The binder covers a largely helical surface of 4-carboxymuconolactone decarboxylase from Pseudomonadota, where a stretch of nonpolar side chains is bordered by acidic and basic ones. It is a 92-residue minibinder that meets this surface with two helices and an N-terminal loop.

Target sequence: MKIIETLDEKTIKLMKSFNNDILRRLEEDLYPIAPALVSRLVKNIYQDAYQREVLTIRERHIATISALVAMGGAERQLSFQSLAAYKLGFTRQDMEEILIQNSIFSGFTRAMNAAVIIDETWRKFQSGRDNEA

Starting binder: HYFYAFLFGGGGGSREDLEQALAFIEREIRDMPQFIEMAKRRLAKAEANAAKTGTENAKEFVAYLKEMLELGKELLVEFKEDAKELKAALAA

Folding the sequences together gives this model.
């Protein structure tokens, strides 16, 4: 049974709003290695946290990006979540504000490392949109 | 001056505050050379990609990396001067 067949339409729509390819990647890449972990990830992130209403999806994603900037060393996760931010409607200027905030509270070096990844991801996002034409 | 505001939120001159500031700036001094070295490697790759593709996005990323590299070099110099000042203040 495929992971997508166990999920309601609302959760599928939310997951695809982050990345069009997320269900395929979870099914093909992670599920064979760690099926229980995939189930917990989908449940906790997409069925619970990002469907909660006290924080909007935008506010929650600002917190997600900020945590990754402050943590440092999670380049692939930051790249994925930055691309998701742009797909969710974040502007490059929105991301700049998050970087300014973190330069104060996480340090300039962590903010600068994150900035390189965030800007590179913006360029990739822009290229994908241009290719759609 | 900007560095102290960054670390302390506009406050604090106690010995404990100065020790925390020094610890934070020493972490920045330790880590910034690694950023600079990584930025140089990324710049080389970005320049090759821009030469290959010729797109405006690729050229803009090269320009961004050059700016970030220069900022990192400037900040490292400033961090070293700030650490020297903090160490002198703590030794008094």
């Amino acid at each position: 049974m495929k992971i997508i067949e166990t999920l309601d339409e609302k959760t599928i729509k939310l997951m695809k709003s982050f990345n069009n390819d997320i269900l395929r990647r979870l099914e093909e890449d992670l599920y064979p290695i760690a099926p229980a972990l995939v189930s917990r990830l989908v449940k906790n992130i997409y069925q619970d946290a990002y469907q909660r209403e006290v924080l909007t999806i935008r506010e929650r994603h600002i917190a997600t990006i900020s945590a990754l900037v402050a943590m440092g060393g999670a380049e692939r996760q930051l790249s994925f979540q930055s691309l998701a931010a742009y797909k969710l409607g974040f502007t490059r200027q929105d991301m700049e504000e998050i970087l300014i905030q973190n330069s104060i509270f996480s340090g300039f070096t962590r903010a600068m490392n994150a900035a390189v990844i965030i800007d590179e991801t913006w360029r990739k996002f822009q290229s994908g949109r241009d290719n759609e034409a | 001056h900007y560095f102290y505001a960054f670390l302390f939120g506009g406050g604090g001159g106690s010995r404990e505050d100065l020790e925390q500031a020094l610890a934070f700036i020493e972490r920045e001094i330790r880590d910034m050379p690694q950023f600079i070295e990584m930025a140089k490697r990324r710049l080389a790759k970005a320049e090759a990609n821009a030469a290959k593709t010729g797109t405006e996005n690729a050229k803009e990323f090269v320009a961004y990396l050059k700016e970030m590299l220069e900022l990192g070099k400037e900040l490292l110099v400033e961090f070293k001067e700030d650490a020297k000042e903090l160490k002198a203040a703590l030794a008094a």

All structures and effects on binding described here come from a prediction model, not from experiments. Each mutant is built from, and compared with, the reference, the best design so far. Substituted residues always belong to the binder.

## Mutant 1

Glu28 to Lys is paired with Arg42 to Leu. In the first helix, Glu28 hydrogen-bonds to the target's Thr109 and the backbone of Phe108 and Thr109, while Arg42 forms salt bridges with the target's Glu75 and Glu120 and lies against Val116.

The change is predicted to hurt binding. No reliable complex emerges. Lysine cannot accept hydrogen bonds as a carboxylate does, and leucine cannot pair with acids, so either could be responsible.

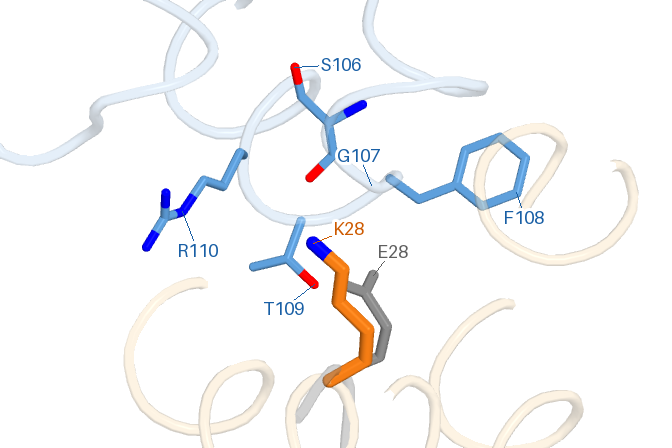
Glu28 to Lys, overlaid on the earlier pose near target residues 106 to 110, with the old side chain gray, the new one orange and the target blue. Each close-up shows one of several predicted models, with close polar atoms joined by dashes; the text follows the consensus of the predictions, so the two can differ.

## Mutant 2

In the second helix, Glu60 goes to His and Tyr64 to Ile. Glu60 pairs with the target's Arg123; Tyr64 hydrogen-bonds to its Arg92 and covers Ala115 and Asp119.

Adding these substitutions is expected to make binding weaker. The binder's placement becomes uncertain, perhaps because a charge pair and a broad ring disappear together.

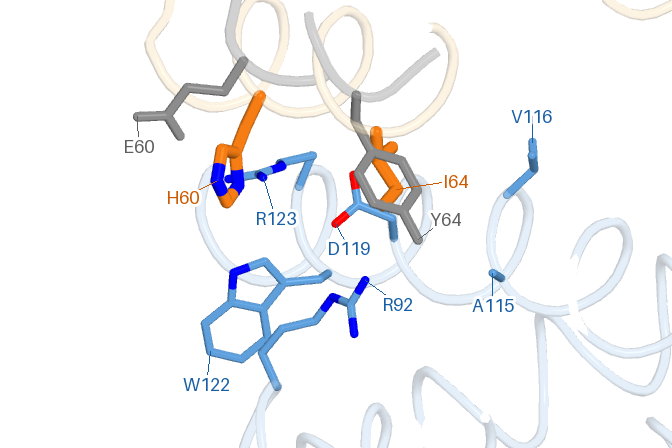
Tyr64 to Ile and Glu60 to His, overlaid on the earlier pose beside the target's Arg92, Asp119 and Arg123.

## Mutant 3

Glu28 to Gly accompanies Phe61 to Lys. Glu28 bonds to the target around Thr109, and Phe61 rests on the target's Asp119 and Glu120.

With both installed, the binder is predicted to be inferior. It finds no trustworthy pose. Glycine removes the carboxylate and tends to loosen helices, a plausible cause, though the lysine may contribute.

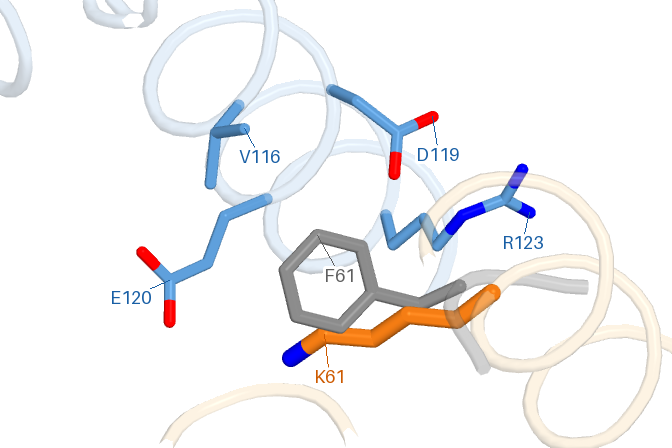
Phe61 to Lys beside the target's Val116, Asp119, Glu120 and Arg123.

## Mutant 4

Glu60 to Asp shortens the acid that pairs with the target's Arg123.

The change is computed to be roughly neutral for binding. Asp60 keeps the salt bridge, presumably because the flexible arginine accommodates either length.

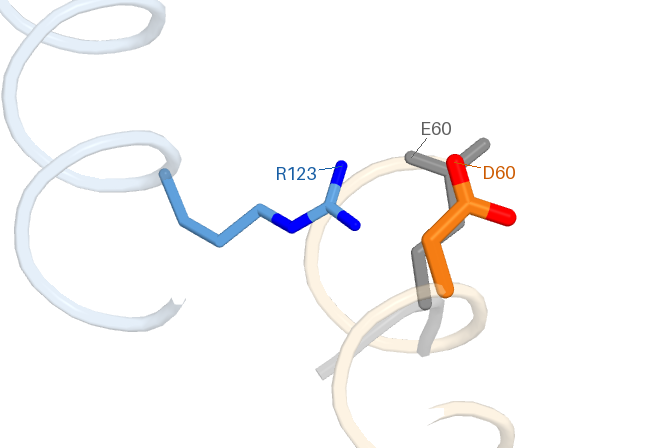
Glu60 to Asp beside the target's Arg123.

## Mutant 5

This mutant combines Arg42 to His, Leu71 to Phe and Gly72 to Trp. Arg42 bridges the target's Glu75 and Glu120; Leu71 lies against its Met112, which Gly72 only grazes.

Adding all three should, by prediction, weaken binding. The model cannot settle on a complex. Lost salt bridges or crowding around Met112 could account for this.

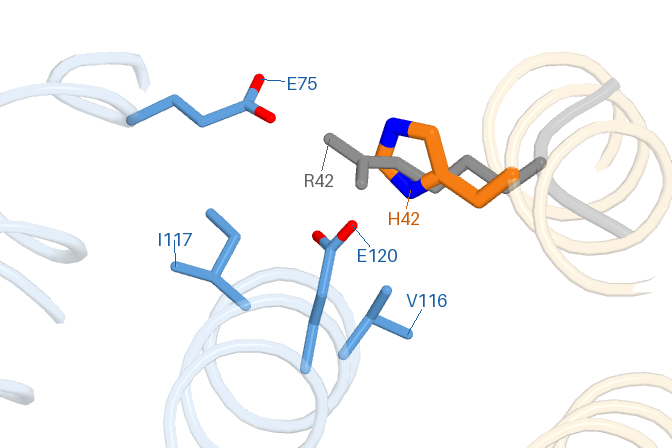
Arg42 to His, overlaid on the earlier pose near the target's Glu75, Val116 and Glu120.

## Mutant 6

Arg42 to His now appears alone, again replacing the partner of the target's Glu75, Glu120 and Val116.

With His42 installed, the binder is expected to be about equivalent. Histidine loses the salt bridges but still touches Val116, and the binder's Asn57 and Phe61 gain contacts with the target's Arg123. The bridges thus appear dispensable here, which points to the added rings at 71 and 72 as the trouble in mutant 5.

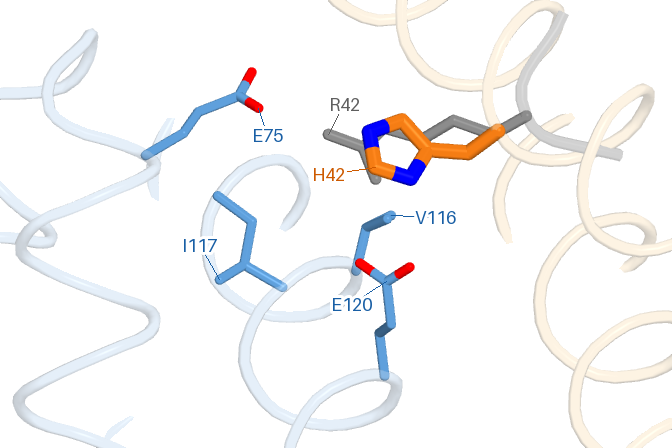
Arg42 to His beside the target's Glu75, Val116, Ile117 and Glu120.

## Mutant 7

Met68 to Leu alters a second-helix residue resting on the target's Met112.

The change is predicted to help binding, and this mutant becomes the reference. Leu68 also sits on Met112, while the binder's Leu75 loses touch with it and Arg42 parts from the target's Glu75 and Val116. These contacts do not explain the gain.

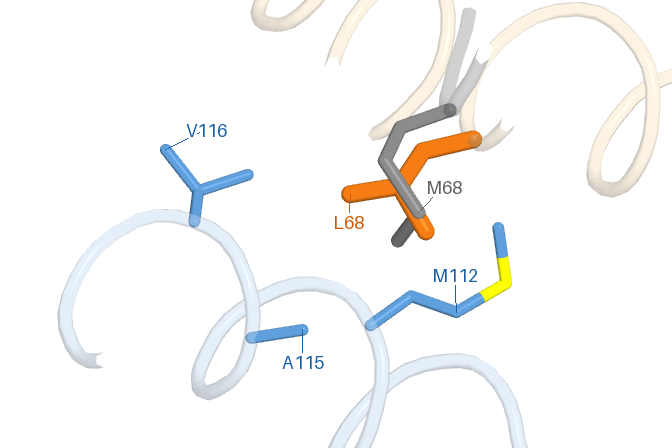
Met68 to Leu beside the target's Met112, Ala115 and Val116.

## Mutant 8

Glu60 to Gln is joined by Tyr64 to Trp. Glu60 pairs with the target's Arg123, and Tyr64 contacts its Arg92, Ala115 and Asp119.

Adding the pair is expected to make binding much weaker. No dependable pose remains. Tryptophan may be too large for the site, although the loss of charge at 60 cannot be separated from it.

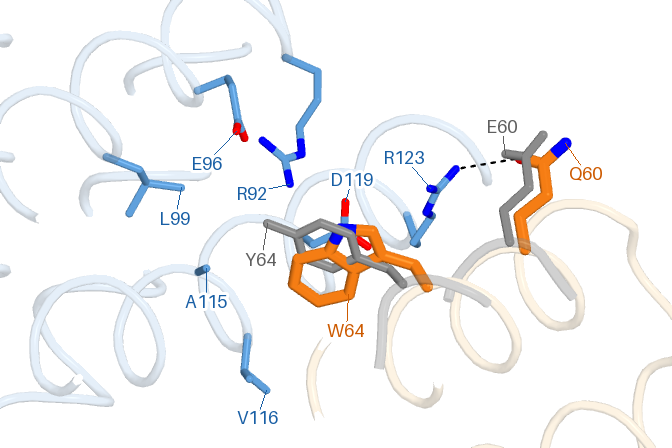
Tyr64 to Trp and Glu60 to Gln near the target's Arg92, Ala115, Asp119 and Arg123.

## Mutant 9

Asp31 to Glu lengthens a first-helix acid that touches the target's Thr109.

With Glu31 installed, the binder is predicted to be superior, and it takes over as the reference. Glu31 keeps that contact and forms a salt bridge with the target's Arg110. The extra methylene probably supplies the reach, and the charge may ease repulsion between Arg110 and the binder's Arg27, which now lie against each other.

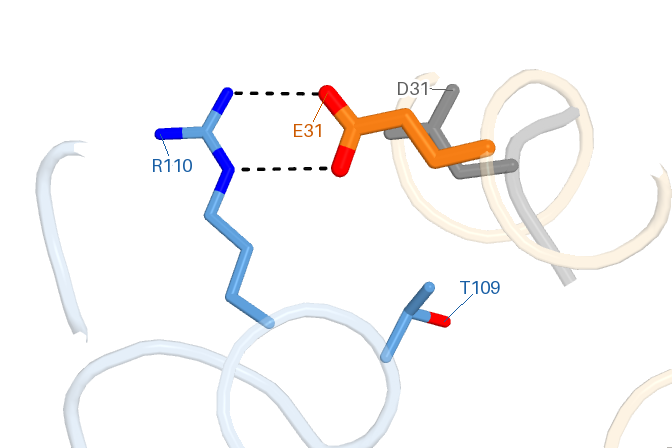
Asp31 to Glu beside the target's Thr109 and Arg110.

## Mutant 10

Phe61 to Arg comes with Tyr64 to Phe. Phe61 lies over the target's Asp119 and Glu120, while Tyr64 covers its Ala115 and Asp119 and hydrogen-bonds to Arg92.

The double change helps binding in the model, and both substitutions enter the reference. Arg61 forms a salt bridge with Asp119, hydrogen-bonds to the target's Val116 backbone and lies along Glu120 and Arg123. Phe64 keeps the ring contacts without the bond to Arg92. A guanidinium group plausibly suits this acidic patch, but neither substitution is tested alone.

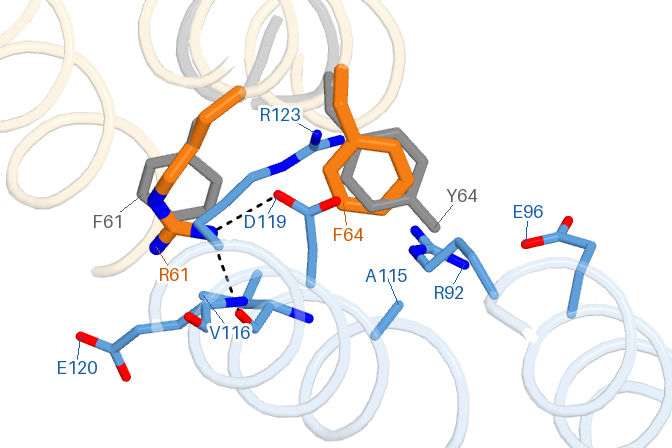
Phe61 to Arg and Tyr64 to Phe near the target's Arg92, Ala115, Val116, Asp119 and Glu120.

## Mutant 11

Arg27 to Lys is combined with Arg42 to Leu. Arg27 hydrogen-bonds to the target's Ser106 backbone and leans on Arg110; in the current reference, Arg42 again contacts the target's Glu75 and Val116 as well as Glu120.

Adding these is predicted to make binding far weaker. Lys27 loses the hydrogen bond yet stays near the like charge of Arg110. Leu42 has no salt bridges and scarcely reaches Val116, which the binder's Met38 and Leu65 also release. Since His42 was tolerated, thinner packing and the lost backbone bond seem likelier causes than the bridges alone.

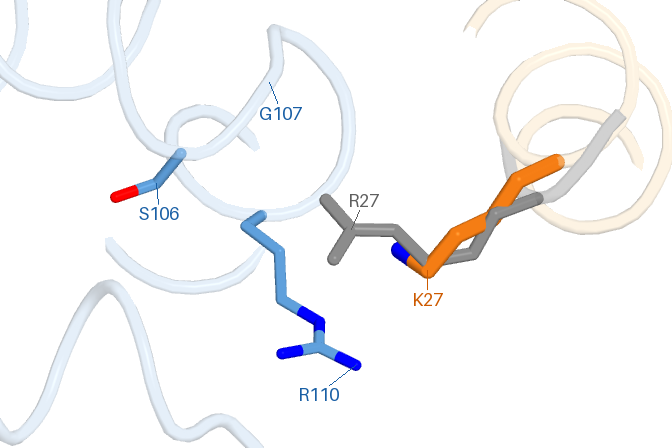
Arg27 to Lys beside the target's Ser106, Gly107 and Arg110.

## Mutant 12

Tyr2 to Gln is made with Phe64 to Asn. Tyr2, in the loop, touches the target's Ile104, and Phe64 covers its Ala115 and Asp119.

With both installed, the binder is expected to be inferior. Gln2 makes no lasting contact, and Asn64 offers only a hydrogen bond to Asp119, probably a poor exchange for the ring's packing.

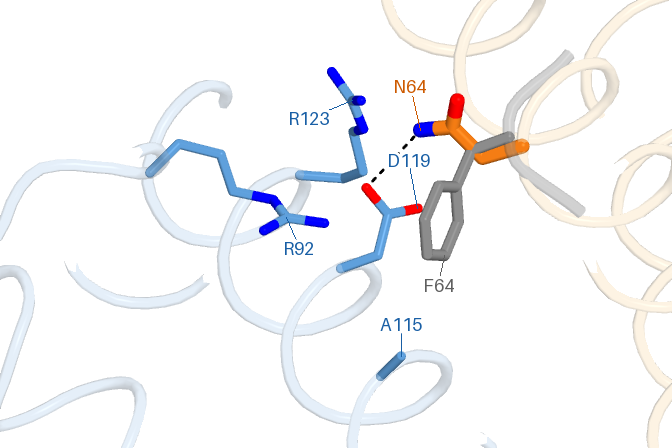
Phe64 to Asn near the target's Arg92, Ala115, Asp119 and Arg123.

## Mutant 13

Glu31 to Pro and Arg61 to Lys replace the salt-bridge partners of the target's Arg110 and Asp119, respectively.

The change is predicted to hurt binding severely. The complex cannot be modelled with confidence. Proline likely distorts the first helix, and lysine keeps the charge without arginine's spread of hydrogen-bond donors; their shares are unknown.

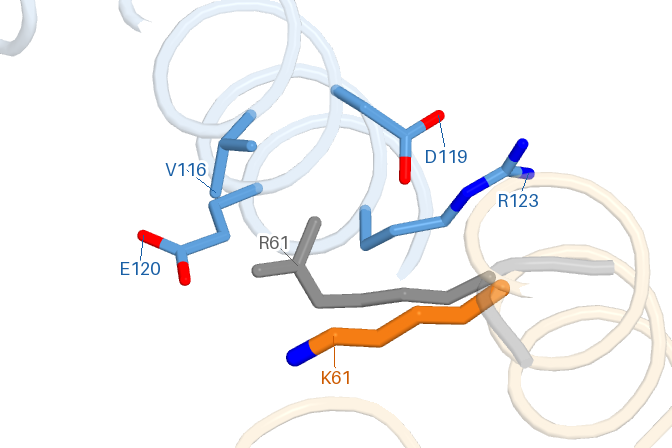
Arg61 to Lys beside the target's Val116, Asp119, Glu120 and Arg123.

## Mutant 14

Tyr2 to His changes only the loop residue touching the target's Ile104.

Adding His2 should leave predicted binding about the same. The contact lapses at little apparent cost, suggesting that Asn64 was the main liability in mutant 12.

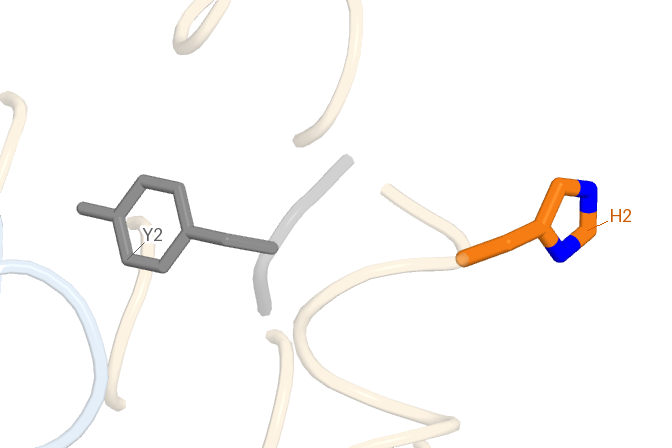
Tyr2 to His, with the old binder overlaid on the new pose and no target residue close enough to draw.

## Mutant 15

Leu68 to Met restores the original side chain against the target's Met112.

With Met68 installed, the binder is computed to be about equivalent, and Leu68 stays in the reference. Methionine makes the same contact. Either nonpolar chain seems to fit, so leucine's earlier advantage may depend on its surroundings.

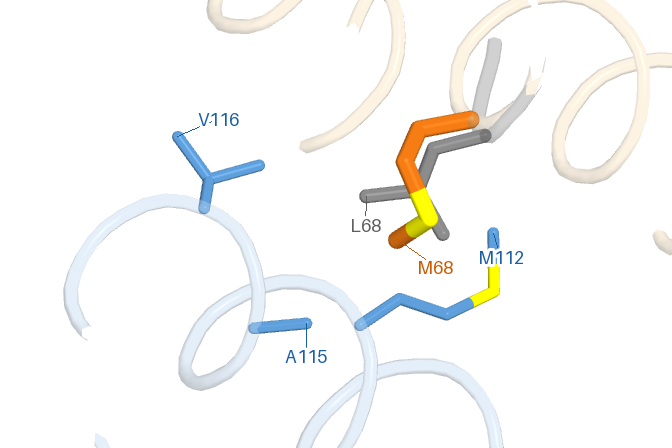
Leu68 to Met beside the target's Met112, Ala115 and Val116.

## Mutant 16

Ala21 to Gln, Glu60 to Asp and Asp82 to Glu come together. Only Glu60 has a steady target partner, Arg123.

The triple change is predicted to help binding and becomes the reference. Gln21 and Glu82 make no steady contact, and Asp60 merely brushes Arg123. In the binder's loop, however, Phe3 meets the target's Phe108, while Tyr4 touches Gly107 and hydrogen-bonds to the Phe108 backbone. Asp60 alone was neutral earlier, so the benefit may be indirect, perhaps through helix stability or loop placement.

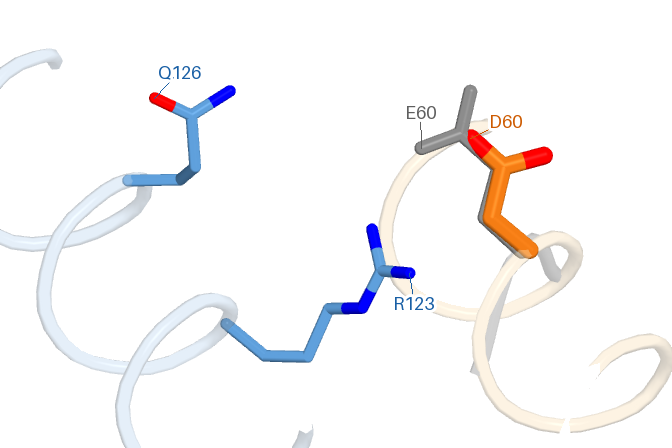
Glu60 to Asp near the target's Arg123 and Gln126.

## Mutant 17

Phe24 to Ser and Phe79 to Met remove rings that rest on the target's Gly107 and Phe108, respectively.

Adding both is expected to weaken binding. Ser24 loses contact, Met79 only skims the target's Thr109, and the binder's Tyr4 lets go of Gly107 and Phe108. The rings probably help enclose this part of the target.

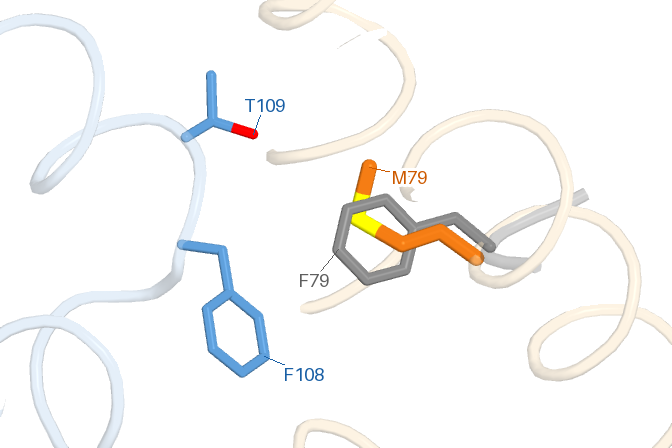
Phe79 to Met beside the target's Phe108 and Thr109.

## The resulting interface

Mutant 16 is the best design overall, with a confidently modelled interface and far better predicted binding than the start. It carries Gln21, Glu31, Asp60, Arg61, Phe64, Leu68 and Glu82.

Final binder: HYFYAFLFGGGGGSREDLEQQLAFIEREIREMPQFIEMAKRRLAKAEANAAKTGTENAKDRVAFLKELLELGKELLVEFKEEAKELKAALAA

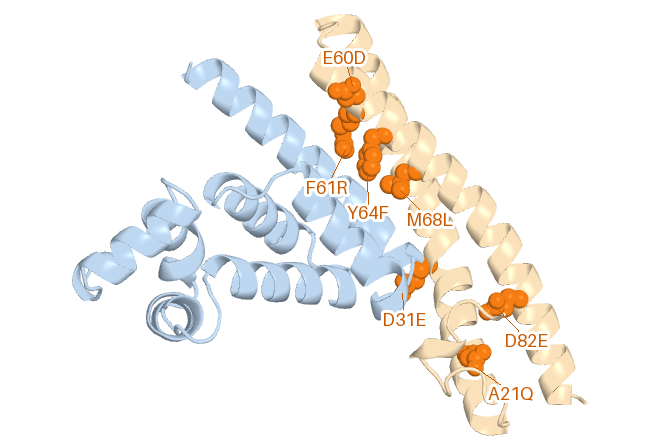
The final complex, with the target pale blue, the binder pale orange and the substituted side chains as orange spheres.

The predictions favor a nonpolar center: binder Phe24 and Phe79 against the target's Gly107 and Phe108, Phe35, Leu71, Leu75 and leucine or methionine at 68 around its Met112, and a phenyl ring at 64 over its Ala115. At the edges they favor well-matched polar groups: Arg27 to the target's Ser106 backbone, Glu28 to its Thr109, the longer acid at 31 to its Arg110, and Arg61 to its Asp119. Binder positions 2 and 42 tolerate histidine, and 60 takes either acid.

The predictions discourage removing Glu28, shrinking the aromatic residues, adding bulk at 64, 71 or 72, placing proline at 31 or leucine at 42, and using lysine at 27 or 61. These cautions all come from combined substitutions, so each is less certain individually.